A tyrosine on a loop marks the binding site on our target, the beta/gamma crystallin 'Greek key' domain-containing protein of Polyangium jinanense. Nearby strands add further aromatic rings, and acidic residues flank them.

The target sequence: MKAGWMGLVACSALGFAAQAQAQTCAYMFQGVNFGGEVLEVQDGDQVPAMGSWNNRVSSVKVAEKCELYVFDAVSYLGEDNRLGAPEIPDLGPWKNRISSYYCICSPGRARD

Our starting 78-residue minibinder: GLSPAELNRAIREGYIAPFSARLIDAFENLGLSKETKRELMELYLRFMRHLRNNPDEDAAEVAREYTAEFDRIVAAAQ

In silico complex, binder last:
Amino acid sequence: MKAGWMGLVACSALGFAAQAQAQTCAYMFQGVNFGGEVLEVQDGDQVPAMGSWNNRVSSVKVAEKCELYVFDAVSYLGEDNRLGAPEIPDLGPWKNRISSYYCICSPGRARD
Amino acid sequence: GLSPAELNRAIREGYIAPFSARLIDAFENLGLSKETKRELMELYLRFMRHLRNNPDEDAAEVAREYTAEFDRIVAAAQ
């Protein structure tokens, strides 16, 4: 007759706050110096064609411990670049060339 | 015709584009983990750079080797 110990310990562990939120991986901007329209890129985004954003990105911010792989043709073709600097206010030779991308963050290294 | 350099580039594009198509198909259709997708993207980048940096190597043989590794990674993730 040991059934009376339930206490309601089980319910208080509603770690629903641990819901898996997509982590921001990068921001892409149509203007230099982080100007103009912005596109938020989430961790794990795989974009082989950018639609209306094709060839329109001029600056980026990349979150800490994240990497943004960019390509100057659709389908991950053409020249490639791997962007990891936290702020790139002018993409320079890559300005208005990004046509596909993949962005990924390291789970154990994400910043708060 | 094409110059020798232009012909070499065209031949290498003939191996790169199918690999990219394989990558995209795997990403869309195989339910791979984020880390496996990163591994395959890195393999793809190494393949492209290998072809660019080694114009004297047999592109078909390089493509076979990298495709075999791609398939091994996918099989291990399934």

Every structure and binding effect here is computed, not measured in a laboratory. The binder meets the target with its first two helices. Each design changes the best binder so far, which we call the reference.

Do you think p.Ala17Leu + p.Lys34Arg pushes affinity up or down?

Result: Down, by prediction. Binder Arg34 keeps the salt bridge to target Asp43 but no longer rests against Gly44, while position 17 still only grazes target Leu77. Preserving charge does not guarantee an equivalent design.

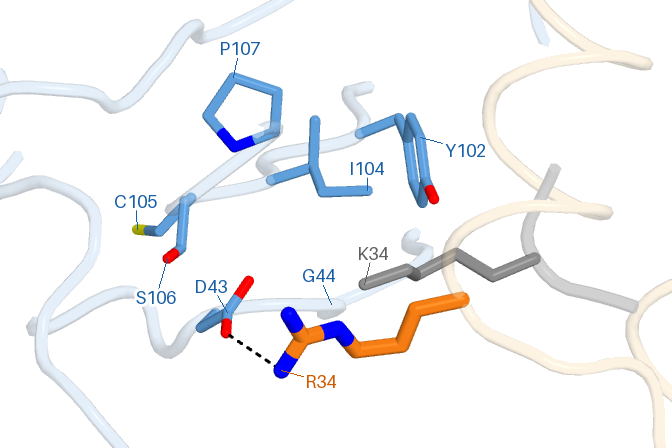
The change p.Lys34Arg near target Asp43 and Ile104, with the old side chain gray, the new one orange and target residues blue. Dashes in these pictures mark polar contacts in a single prediction; a bond that most other predictions lack is treated as absent in the text.

Does p.Met48Lys + p.Ala75Arg bind more tightly than the reference?

Result: Yes, it is predicted to, and it becomes the reference. Where methionine merely leans on target Asp80, binder Lys48 forms a salt bridge and also hydrogen-bonds to the target's Gly78 backbone. Charge pairing is the likely explanation, though binder Arg75, away from the interface on helix 3, may contribute.

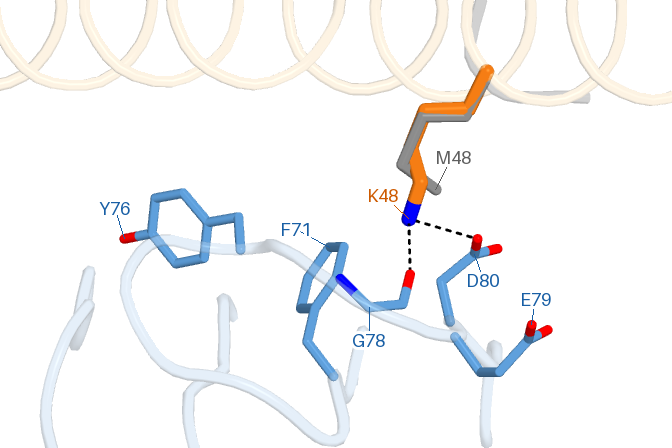
The change p.Met48Lys near target Gly78 and Asp80.

True or false: p.Ala17Phe + p.Ile24Val + p.Phe27Lys would outperform the reference?

Result: False, it is predicted to fall far short. On helix 1, Phe17 finds no stable partner, the shorter Val24 loses target Tyr76, and Lys27 loses target Tyr102. The binder shifts, perhaps because its hydrophobic cover for those rings is thinner.

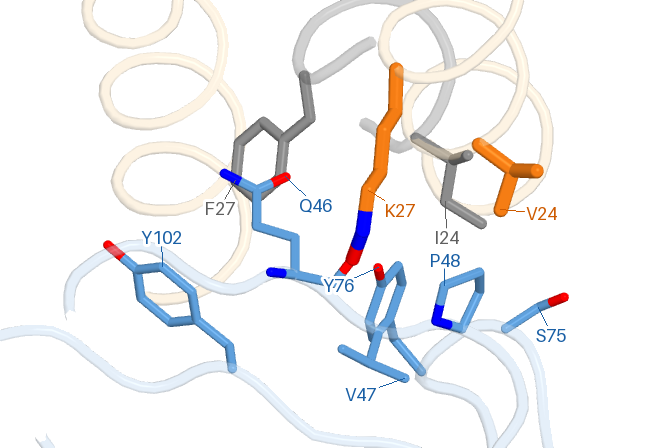
The changes p.Ile24Val + p.Phe27Lys near target Pro48, Tyr76 and Tyr102.

Is p.Lys37Gln + p.Met41Leu + p.Leu45Tyr better, worse or equivalent?

Result: About equivalent, as computed, so the reference stays. Binder Gln37 still hydrogen-bonds to target Gln46, and Leu41 trades several aromatic neighbours for target Gln46 and Ile104. Binder Tyr45 gains a hydrogen bond to target Asp80 while Glu42 loses its bond to target Tyr69, so gains and losses may cancel.

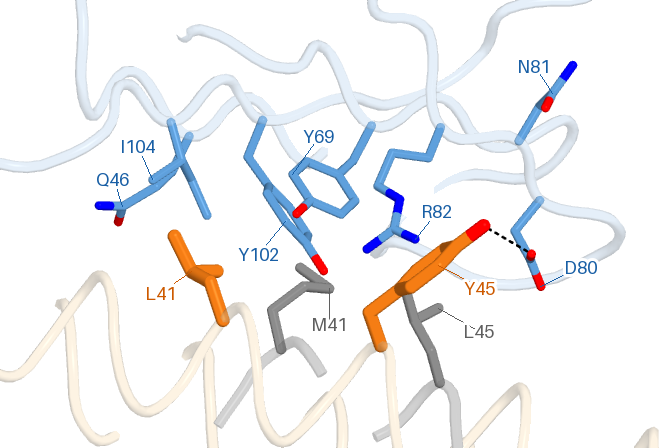
The changes p.Met41Leu + p.Leu45Tyr near target Tyr69, Asp80 and Tyr102.

Would you expect p.Ser20Glu + p.Lys37Thr + p.Met41Asn to raise or lower binding?

Result: Lower it greatly, the prediction says. No reliable bound structure emerges. In the reference, Met41 lies among target Tyr69, Phe71, Tyr76 and Tyr102, plausibly a poor home for polar asparagine, but the hydrogen bonds of binder Ser20 and Lys37 are also at stake.

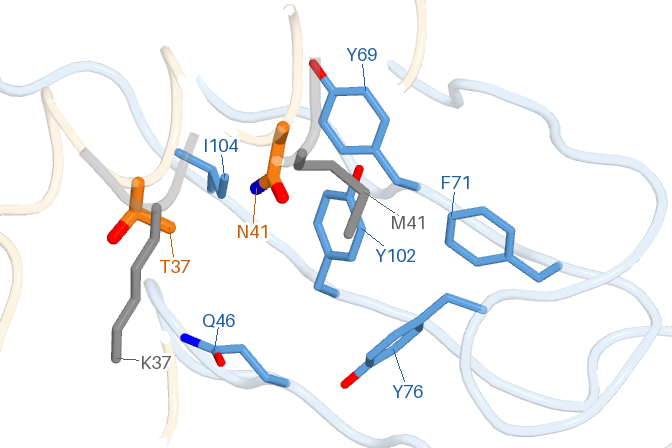
The changes p.Lys37Thr + p.Met41Asn near target Gln46, Phe71 and Tyr102.

In your view, does p.Arg38Val + p.Met41Tyr + p.Lys48Ile move affinity up or down?

Result: Far down, by prediction, with the binder's placement uncertain. Isoleucine cannot reproduce the salt bridge to target Asp80, valine may not reach target Ile104, and tyrosine may crowd the rings that flexible methionine fits between.

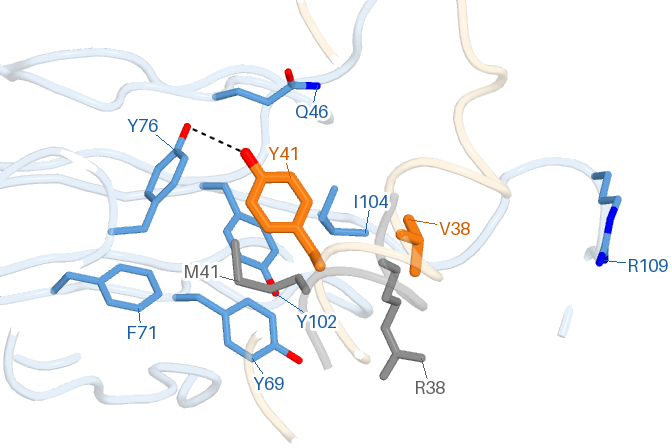
The changes p.Arg38Val + p.Met41Tyr near target Tyr102 and Ile104.

Does p.Lys34Tyr + p.Glu42Ile + p.Tyr44Phe hold the target more tightly than the reference?

Result: No, much less tightly, as modelled. Binder positions 34 and 42 lose their salt bridges to target Asp43 and Arg82, respectively. Binder Phe44 still lies against target Tyr76 but lacks the hydroxyl that bonds to its backbone. Nonpolar contact seems a poor substitute for these polar links.

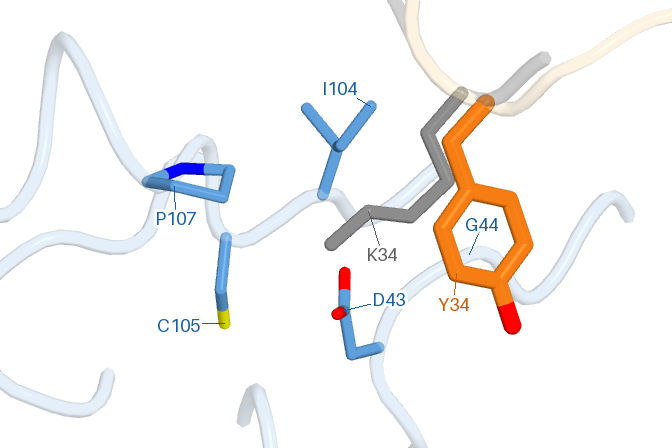
The change p.Lys34Tyr near target Asp43, Ile104 and Cys105.

True or false: p.Tyr44Trp + p.Arg52His would beat the reference?

Result: False, it is predicted to underperform. Binder Trp44 keeps the bond to target Tyr76 and additionally meets target Phe71 and Leu77, while position 52 loses a glancing contact with target Asp80. These contacts do not readily explain the decline.

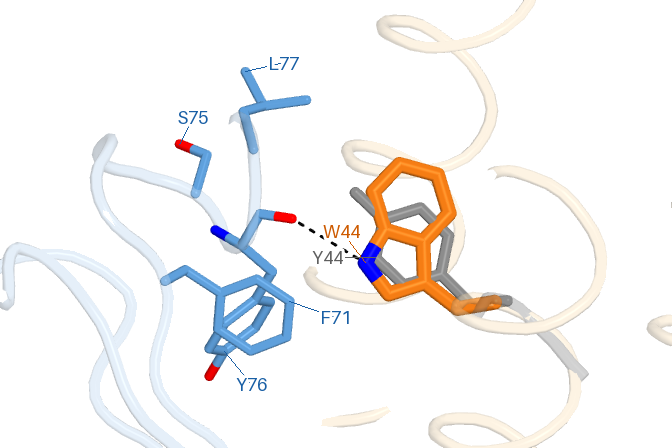
The change p.Tyr44Trp near target Phe71, Tyr76 and Leu77.

How would you rate p.Glu35Gln + p.Tyr44Asp: better, worse or equivalent?

Result: Far worse, as computed, with no dependable complex. Binder Glu35 has no lasting contact to lose, so suspicion falls on Asp44, which removes the ring beside target Tyr76 and brings negative charge to an already acidic site.

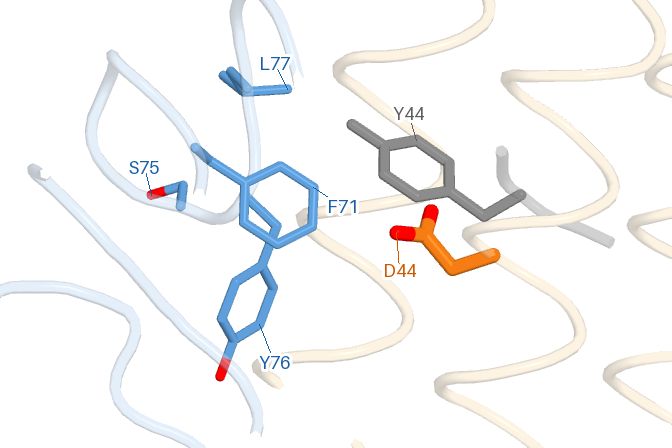
The change p.Tyr44Asp near target Phe71 and Tyr76.

Should p.Tyr44Gly + p.Lys48Gln raise or lower binding relative to the reference?

Result: A large drop is expected. Binder Gly44 has no side chain to offer target Tyr76. Neutral binder Gln48 reaches that residue's backbone but gives up the salt bridge to target Asp80. Either loss could matter.

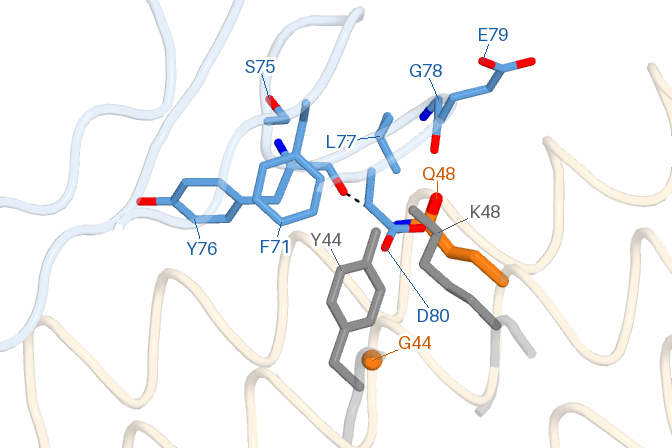
The changes p.Tyr44Gly + p.Lys48Gln near target Tyr76, Gly78 and Asp80.

Which way would you say p.Glu35Gln + p.Arg52His pushes affinity?

Result: Down, by prediction. Neither new side chain steadily engages the target, so contacts tell us little. Both designs with binder His52 fare worse, hinting that arginine's charge helps near target Asp80, but neither isolates it.

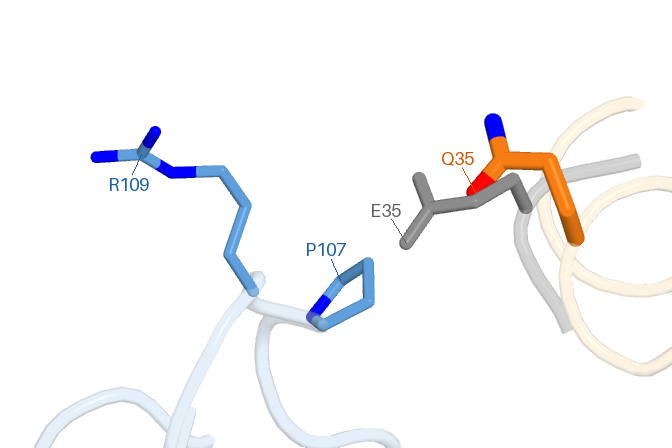
The change p.Glu35Gln with target Pro107 and Arg109.

Is p.Lys34Thr + p.Glu42Phe a tighter binder than the reference?

Result: No, its modelled binding is weaker. The binder's short Thr34 only brushes target Ile104, losing Asp43 and the Cys105 backbone. Binder Phe42 still touches target Tyr69 but can neither hydrogen-bond to it nor form a salt bridge with target Arg82.

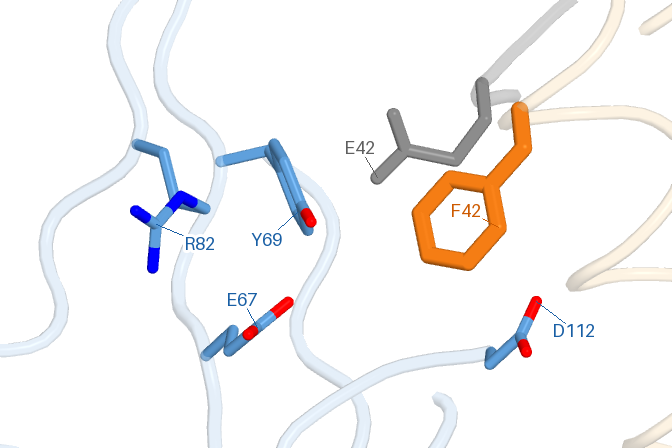
The change p.Glu42Phe near target Tyr69 and Arg82.

True or false: p.Lys34Glu + p.Lys48Asn would outdo the reference?

Result: False, it is predicted to do far worse. Binder Glu34 disengages, plausibly repelled by target Asp43, and Asn48 only skims target Asp80. The binder shifts, suggesting that the lysines secure opposite ends of helix 2.

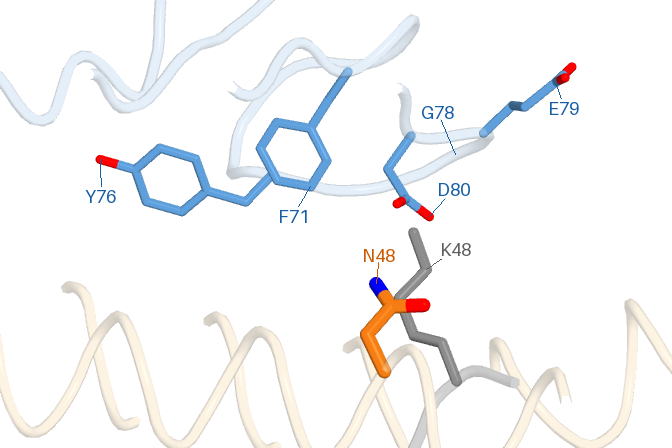
The change p.Lys48Asn near target Tyr76, Gly78 and Asp80.

Does p.Ile24Leu + p.Glu35Pro + p.Lys37Arg make a better, worse or equivalent binder?

Result: A far worse one, as computed. Binder Leu24 keeps the same partners, and Arg37 moves its hydrogen bond from target Gln46 to Tyr102. That hardly explains the fall; proline, lacking a backbone hydrogen-bond donor, may destabilize helix 2.

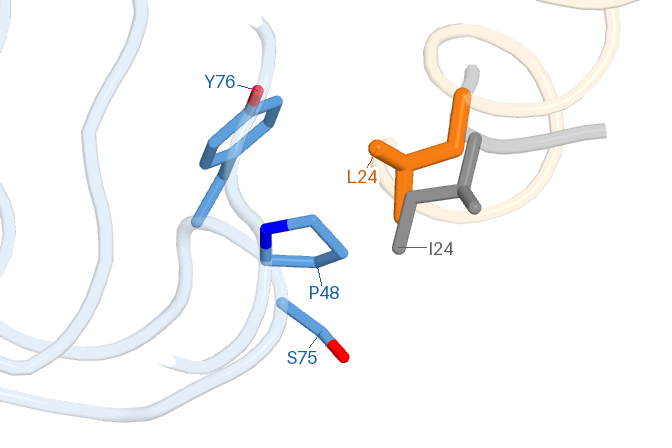
The change p.Ile24Leu near target Pro48, Ser75 and Tyr76.

Would p.Lys37Thr + p.Arg49His + p.Pro55Leu be expected to raise or lower binding?

Result: Raise it, the prediction says, and this becomes the reference. Binder Thr37 leaves target Gln46 to nestle against Tyr102 and hydrogen-bond to it. Binder His49 bonds to target Asp80, where Arg49 has no steady contact in the outgoing reference. Leu55, in a binder loop, stays clear of the target. The new bonds may explain the gain, though no change is tested alone. Threonine at 37 now looks an unlikely sole cause of the earlier drop.

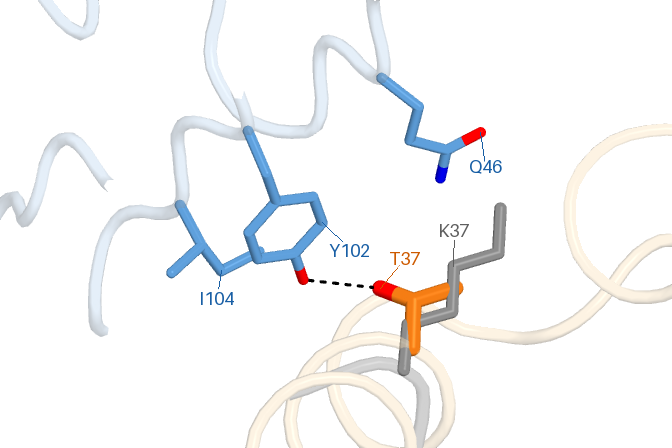
The change p.Lys37Thr near target Gln46 and Tyr102.

What is your opinion of p.Leu23Gln + p.Lys34Ile + p.Arg38Asp: affinity up or down?

Result: Far down, by prediction, with no trustworthy bound arrangement. In the reference, Lys34 and Arg38 pair with target Asp43 and Glu67, and Leu23 rests on target Tyr76. Removing one charge, reversing the other and making the leucine position polar could each hurt.

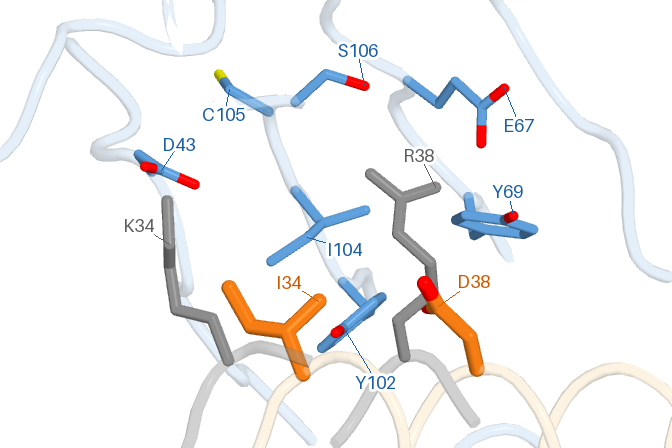
The changes p.Lys34Ile + p.Arg38Asp, laid onto the reference's pose, near target Asp43, Glu67 and Ile104.

The best design overall carries p.Lys37Thr + p.Met48Lys + p.Arg49His + p.Pro55Leu + p.Ala75Arg. Its interface is confidently modelled, and it is predicted to bind better than the start.

Its sequence: GLSPAELNRAIREGYIAPFSARLIDAFENLGLSKETTRELMELYLRFKHHLRNNLDEDAAEVAREYTAEFDRIVRAAQ

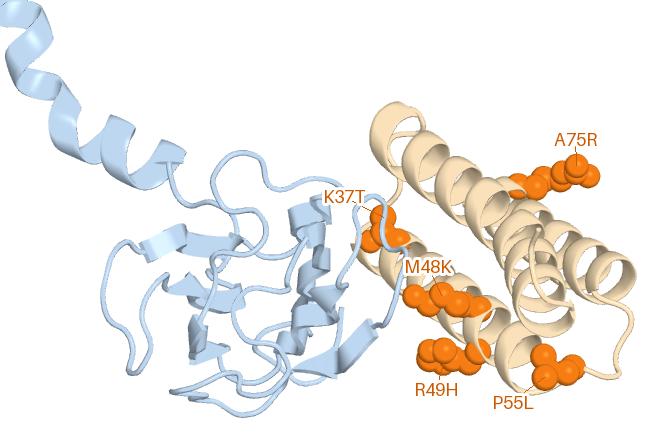
The final complex, with the target pale blue, the binder pale orange and side chains that differ from the start as orange spheres.

So what does this target want? The predictions favor a hydrophobic centre flanked by positive charge. Binder Leu23, Ile24, Phe27, Met41 and Leu45 cover the target's aromatic patch, while binder Tyr44 offers target Tyr76 both a ring and a hydroxyl. Binder Lys34, Arg38 and Lys48 pair with target Asp43, Glu67 and Asp80. Hydrogen bonds from binder Ser20, Thr37, Glu42, His49 and Arg52 complete the interface.

Because changes come in groups, each position's preference remains an inference. Still, the predictions argue against giving up the lysines at binder positions 34 and 48, replacing Tyr44, putting charged or small polar side chains in the hydrophobic centre, or placing proline within helix 2.